A protein surface that mixes nonpolar side chains with charged ones and exposed backbone poses a double problem: a binder must exclude water from the former while compensating the latter for the water they lose. The target here, the HIT domain of the Drosophila melanogaster nitrilase and fragile histidine triad fusion protein NitFhit, presented such a surface across helix, strand and loop.

Target sequence: DRPFATNIVDKRTIFYESEHCFAFTNLRCVVKGHVLVSTKRVTPRLCGLDCAEMADMFTTVCLVQRLLEKIYQTTSATVTVQDGAQAGQTVPHVHFHIMPRRLGDFGH

Starting design, a 116-residue nanobody (VHH): QLQLVESGGGLVQAGGSLRLSCTASGSYDAGGWFRQGPGKEREFVAVIIARNGRTYYVDSVKGRFTISRDNAKNTLYLQMNSLKSEDTAVYYCAAITLRNLERDYWGKGTRVTVSS

A model of the two together, with the target as the first chain:
């Protein structure tokens, strides 16, 4: 298991780990295939990452995005981070949201 | 260049089993199986993460198919049990490597035909 701020991410939901990051399924899915990529070190803000963490994070994000696009048979994804509470960050621990996307999946 | 060679396809009766193999010429970070049935688009079947052995499957094959990997032989397997006619397809081995995030690697495919 891995910490995610004050929460514990069940190791059964973690499908990939890099040196500094881990990828896991989102328990409250907005879109099928919605995955989170988080740093292993508990830290709340994106600019608090060091250079090795940043490089490893984006490499991991890209791998996960390519996997999700293949699995869900699409060529597009939304990759977002909400950095800080006023941006909607509810868990104070750096994490990216990766969601494979198709035209009309949210509508409108 | 990472090369992938599939084998193990064939004709099998419904309810039967087959085991597909895919030998890789080098290392990869995620390996998987896709299939393309007659008149259909290629669809995802299963993936295994090389570093930790985690697996993920399309719902239609869960409980019937098992993906695995032999690290010593650099070979990816798909054990297919309780086969159904809708499993008839050309099965493709695929891989992704962090060393080249711009390129997917694909085998040429192995045909599986499930007769009733």
């Amino acid at each position: 298991d891995r910490p995610f701020a004050t929460n514990i991410v069940d190791k059964r939901t973690i499908f990939y780990e890099s040196e500094h990051c881990f990828a896991f399924t989102n328990l409250r899915c907005v879109v099928k295939g919605h995955v989170l990529v988080s740093t292993k070190r508990v830290t709340p803000r994106l600019c608090g990452l060091d250079c090795a963490e940043m490089a490893d994070m984006f490499t991991t994000v890209c791998l996960v995005q390519r996997l999700l696009e293949k699995i869900y048979q699409t060529t597009s994804a939304t990759v977002t981070v909400q950095d800080g509470a006023q941006a909607g960050q509810t868990v104070p621990h750096v994490h990216f949201h990766i969601m494979p996307r198709r035209l009309g999946d949210f509508g409108h | 260049q990472l090369q992938l060679v599939e084998s193990g396809g064939g004709l099998v009766q419904a309810g039967g089993s087959l085991r597909l193999s895919c030998t890789a010429s080098g290392s990869y970070d995620a390996g998987g199986w896709f299939r393309q049935g007659p008149g259909k688009e290629r669809e995802f079947v299963a993936v295994i993460i090389a570093r930790n052995g985690r697996t993920y499957y399309v719902d239609s094959v869960k409980g019937r198919f098992t993906i695995s990997r032999d690290n010593a032989k650099n070979t990816l397997y798909l054990q297919m049990n309780s086969l159904k006619s809708e499993d008839t397809a050309v099965y493709y081995c695929a891989a992704i490597t962090l060393r080249n995030l711009e390129r997917d690697y694909w085998g040429k495919g192995t045909r599986v035909t499930v007769s009733s």

All structures and effects on binding were computed by prediction, and none was measured. Residues are numbered sequentially along each chain, without an antibody scheme. Each round made substitutions in the parent, the best nanobody design up to that point.

## Round 1: R103W

The R103W mutant was predicted to bind less avidly than the parent, here the starting design. An aromatic ring replaced a flexible cation, but neither design could be placed reliably on the target, so no contact explained the loss.

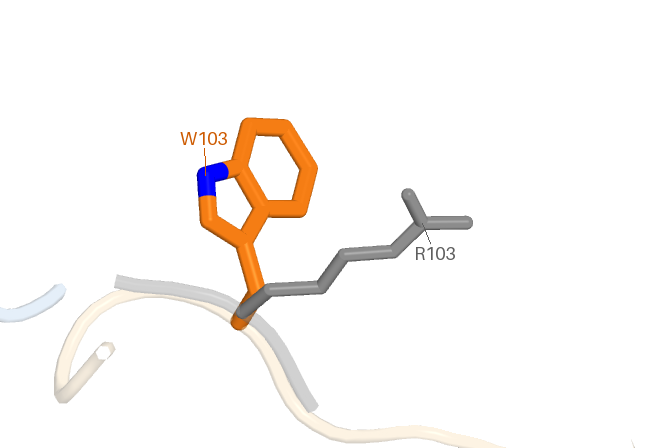
R103W, with no target residue near enough to draw; close-ups show the old side chain in gray, the new in orange and target residues in blue. Throughout, dashed lines are the polar contacts of just the one model drawn; the description keeps to bonds found in a majority of the models.

## Round 2: R54L

Predicted affinity diminished with R54L. Leucine removed a charge and its hydrogen-bond donors, but the binding geometry remained uncertain.

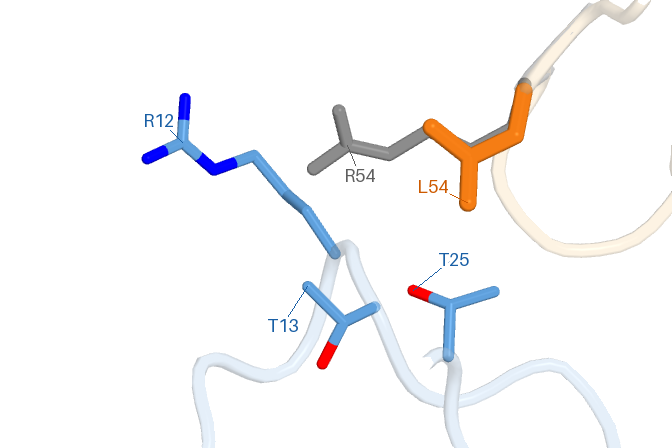
R54L, the old binder overlaid on the new pose, with target Arg12, Thr13 and Thr25.

## Round 3: R51H

With R51H, the modelled complex seemed more loosely bound. Histidine is shorter than arginine and mostly neutral, although without a dependable pose neither property could be blamed.

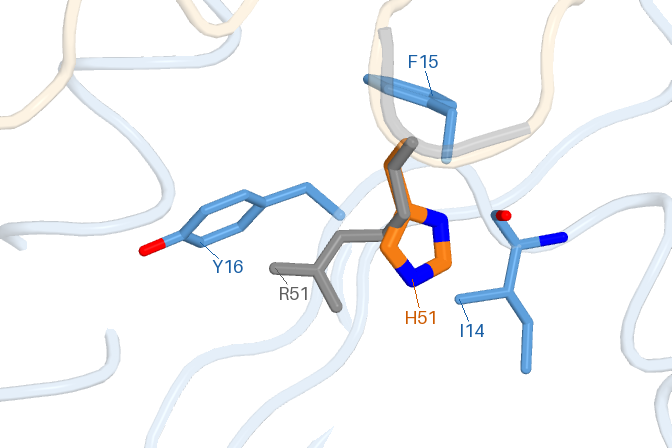
R51H, the old binder overlaid on the new pose, with target Ile14, Phe15 and Tyr16.

## Round 4: R54A

The R54A mutant was expected to bind less avidly than the parent. Trimming the side chain to a methyl group, like making it leucine, left the nanobody's placement unresolved.

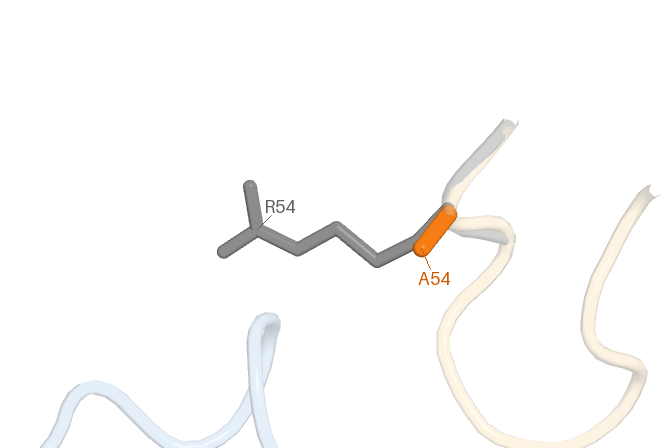
R54A, the old binder overlaid on the new pose, with no target residue in drawing range.

## Round 5: I96F

Computed affinity fell with I96F. The larger, flatter hydrophobe yielded no trustworthy contacts to interpret, and the starting design remained the parent.

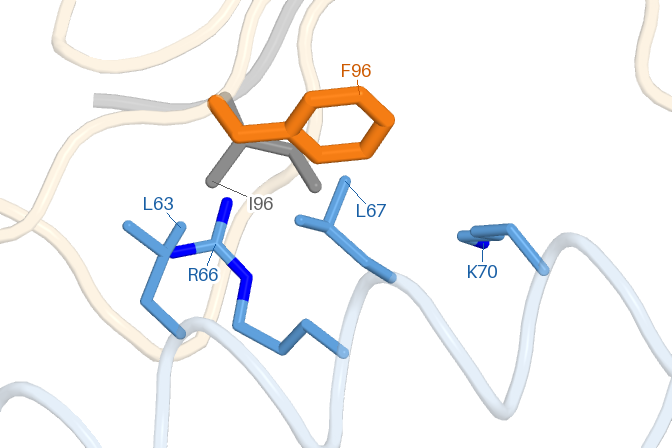
I96F with target Leu63, Arg66, Leu67 and Lys70.

## Round 6: R103K

With R103K, the predicted complex seemed more tightly bound, and this design became the parent. A credible pose emerged, in which binder Lys103 only grazed target Arg66. Lysine kept the positive charge while shedding the broad guanidinium group, but so marginal a contact did not account for the gain.

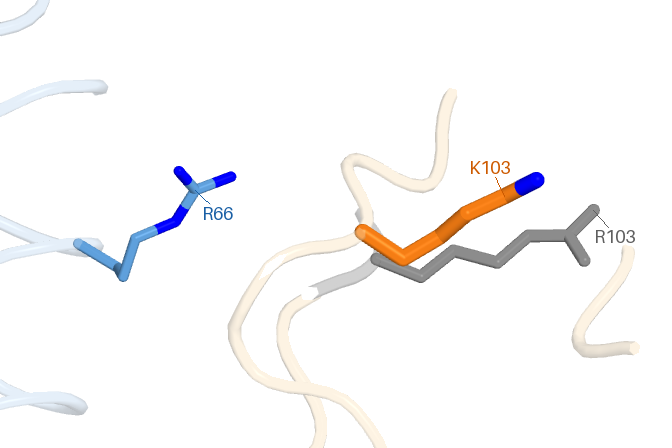
R103K with target Arg66.

## Round 7: R51K and R54V

The R51K and R54V double mutant was predicted to bind less avidly and was not kept. Binder Lys51 preserved arginine's hydrogen bond to the backbone of target Glu17 and also rested against that residue. Binder Val54 met target Phe15 but could not replace Arg54's hydrogen bonds to the target backbone at Lys11 and Ile14. Meanwhile binder Tyr56 shifted from target Phe15 to Ile71. The loss could not be assigned to either substitution.

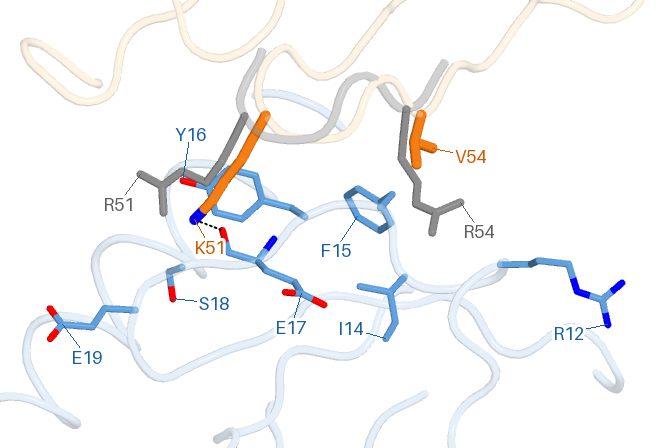
R51K and R54V with target Arg12 and Ile14 through Glu19.

## Round 8: I96L

Predicted affinity improved slightly with I96L, which was carried forward. Binder Ile96 had lain against target Arg66, Leu67 and Lys70; leucine kept these contacts and also reached Leu63. Moving the branch outward probably fitted this helical surface a little better, whereas the bulkier phenylalanine had fared poorly in the earlier background.

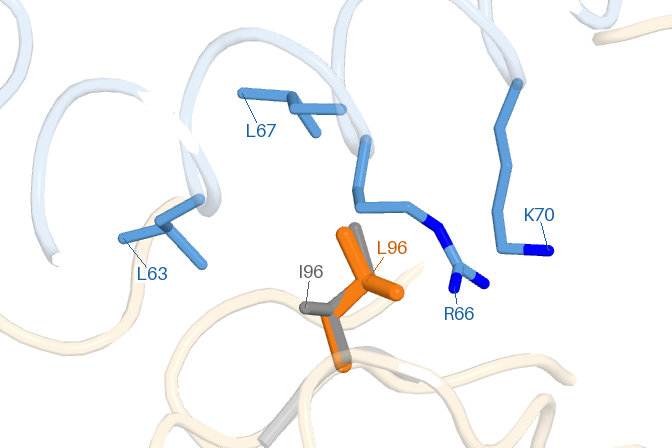
I96L with target Leu63, Arg66, Leu67 and Lys70.

## Round 9: L101I

With L101I, the modelled complex seemed far more loosely bound. Binder Leu101 had nestled against target Cys62 and Leu63 while its backbone hydrogen-bonded to Arg66, but the isomer gave no reliable pose. Branching next to the backbone may have disturbed that arrangement, and leucine stayed.

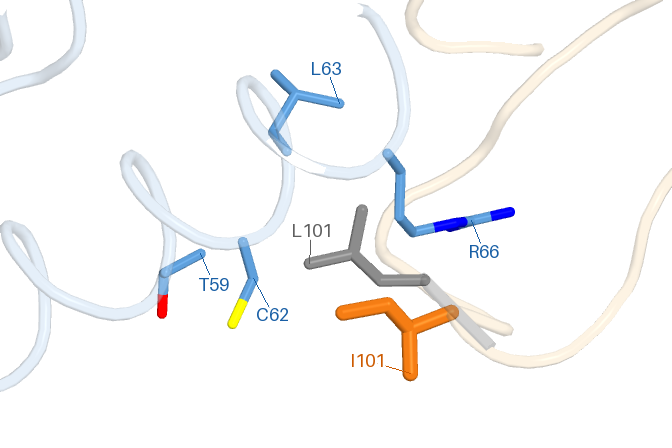
L101I with target Thr59, Cys62, Leu63 and Arg66.

## Round 10: I49F

The I49F mutant was expected to bind less avidly and was discarded. Binder Ile49 had touched target Tyr16, and phenylalanine added Phe15. Although other contacts also formed, binder Arg54 lost its hydrogen bond to the backbone of target Arg12. The ring may have gained its reach by unsettling its neighbours.

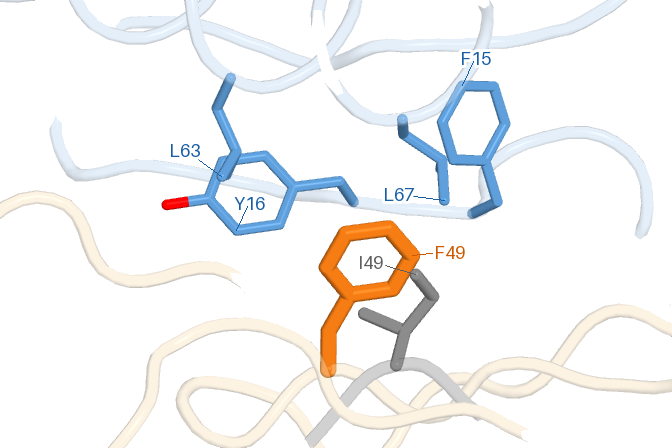
I49F with target Phe15, Tyr16, Leu63 and Leu67.

## Round 11: I49V

Computed affinity was essentially retained with I49V, leaving the parent unchanged. The shorter valine only brushed target Phe15, Tyr16 and Leu67, while contacts elsewhere were both gained and lost. Close packing at binder position 49 therefore appeared dispensable.

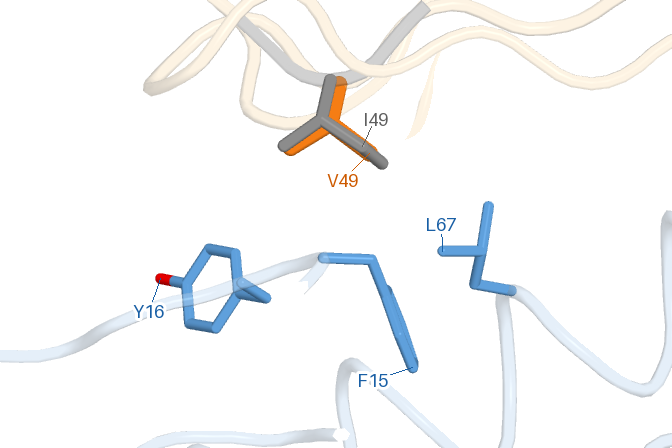
I49V with target Phe15, Tyr16 and Leu67.

## Round 12: K103R

With the reversion K103R, the predicted complex seemed more loosely bound, so lysine stayed. Both side chains scarcely reached target Arg66. Among several distant changes, binder Arg54 lost its bond to the backbone of target Arg12. The result agreed with round 6, again without a local explanation.

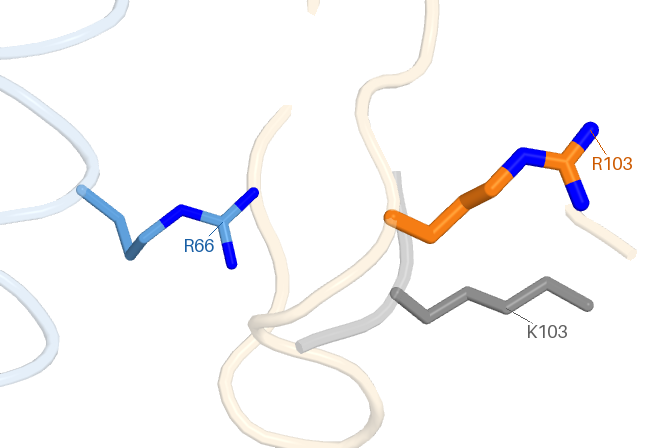
K103R with target Arg66.

## Round 13: E102D

The E102D mutant was predicted to bind about as avidly as the parent, which was kept. Binder residue 102 hydrogen-bonded to target Arg66 through its backbone in both designs, which probably explained why a shorter acidic side chain mattered little.

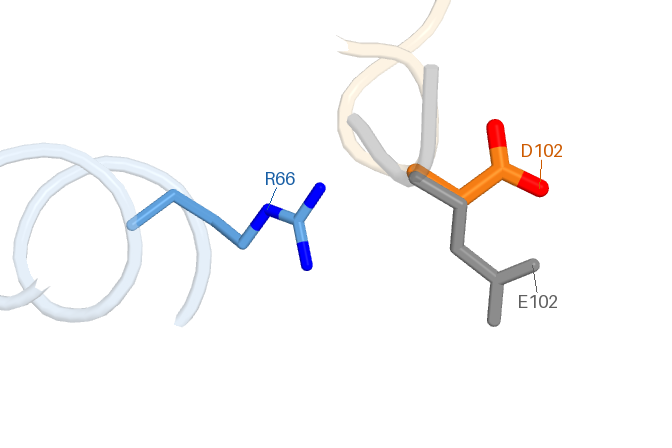
E102D with target Arg66.

## Round 14: L101W

Predicted affinity diminished with L101W, and it was not adopted. Binder Trp101 kept the contact with target Cys62 and its backbone bond to Arg66, but lost Leu63. The neighbouring binder Glu102 also lost its bond to Arg66. The indole was plausibly too large to sit as leucine had.

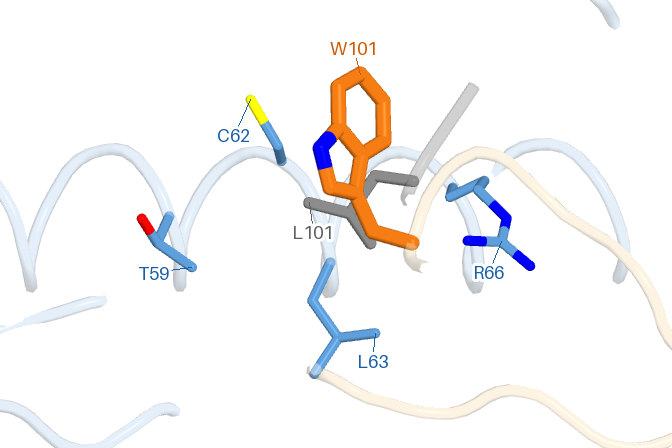
L101W with target Thr59, Cys62, Leu63 and Arg66.

## Round 15: L98F and K103W

With L98F and K103W, the modelled complex seemed far more loosely bound, and the parent stood. Binder Leu98 had leaned on target Leu63, with Lys103 at the fringe of target Arg66; with both made aromatic, the pose became uncertain. Tryptophan at 103 had also fared poorly in round 1, but the two effects could not be separated here.

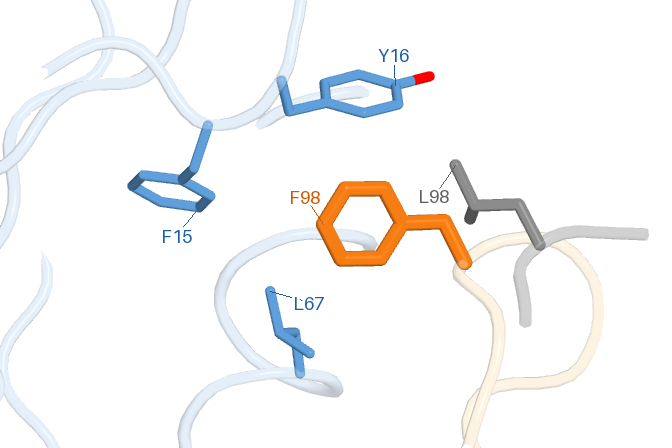
L98F, the old binder overlaid on the new pose, with target Phe15, Tyr16 and Leu67.

## Round 16: R54V and L98V

The R54V and L98V double mutant was predicted to bind far more avidly and became the parent. Binder Val54 stayed against target Phe15 while giving up arginine's bond to the Arg12 backbone. Binder Val98 kept target Leu63 and added Thr59, and binder Asp29 also came to rest on Leu63. Compact side chains may have let the surfaces settle closer. The credit belonged to the pair, since neither was tested alone and R54V had accompanied a loss in round 7.

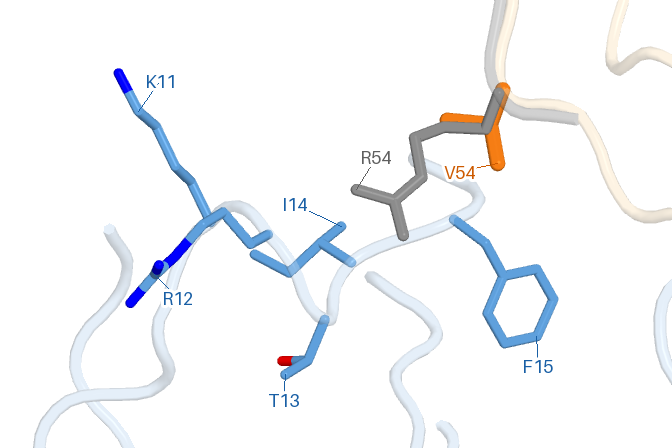
R54V with target Lys11 through Phe15.

## Round 17: L101V

Computed affinity diminished with L101V, so the parent was retained. Valine preserved leucine's contacts with target Cys62, Leu63 and Arg66, although elsewhere binder Arg51 approached the like charge of target Lys40. The local contacts did not explain the loss, but valine shares isoleucine's branching next to the backbone, which may fit poorly here.

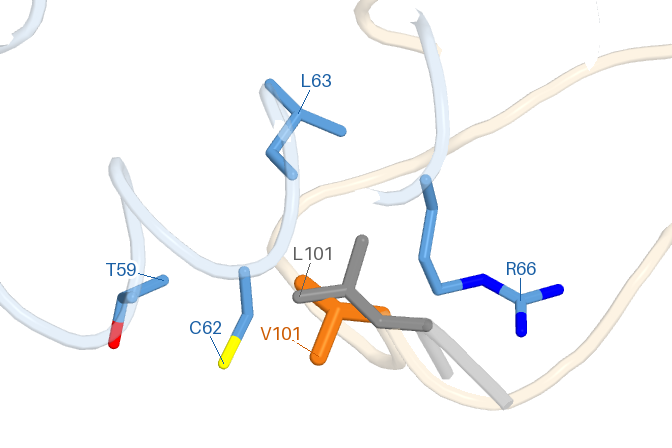
L101V with target Thr59, Cys62, Leu63 and Arg66.

## The resulting design

The best design came from round 16 and carried R54V, I96L, L98V and R103K. It was predicted to bind far better than the starting nanobody, although its interface was modelled with only moderate confidence.

Final sequence: QLQLVESGGGLVQAGGSLRLSCTASGSYDAGGWFRQGPGKEREFVAVIIARNGVTYYVDSVKGRFTISRDNAKNTLYLQMNSLKSEDTAVYYCAALTVRNLEKDYWGKGTRVTVSS

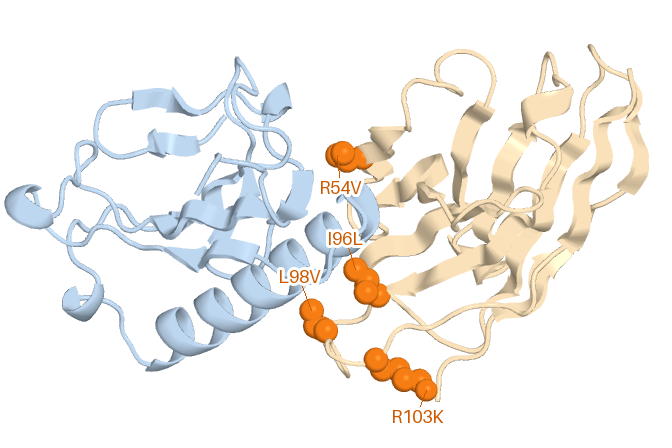
The final complex, with the target in pale blue, the binder in pale orange and side chains that differ from the start as orange spheres.

The predictions favored aliphatic side chains of particular shapes against the target helix. Binder Leu96 covered target Arg66, Leu67 and Lys70, Val98 met target Thr59 and Leu63, and Leu101 lay on target Cys62 and Leu63. Binder Asp104, never varied, formed salt bridges with target Arg66 and Lys70, while the likewise untested Phe44, Val47 and Tyr56 gathered around target Ile71. Along the strand, binder Arg51 and Asn52 hydrogen-bonded to the target backbone at Glu17 and Phe15, respectively, and Val54 rested on Phe15.

For this target, the modelled preferences were thus leucine at binder position 101 and, slightly, at 96, valines together at 54 and 98, lysine at 103, and arginine over histidine at 51. Modest shortening was tolerated at 49 and 102. The predictions disfavored isoleucine or valine at 101, and every design that introduced an aromatic side chain, alone or in combination, at 49, 96, 98, 101 or 103.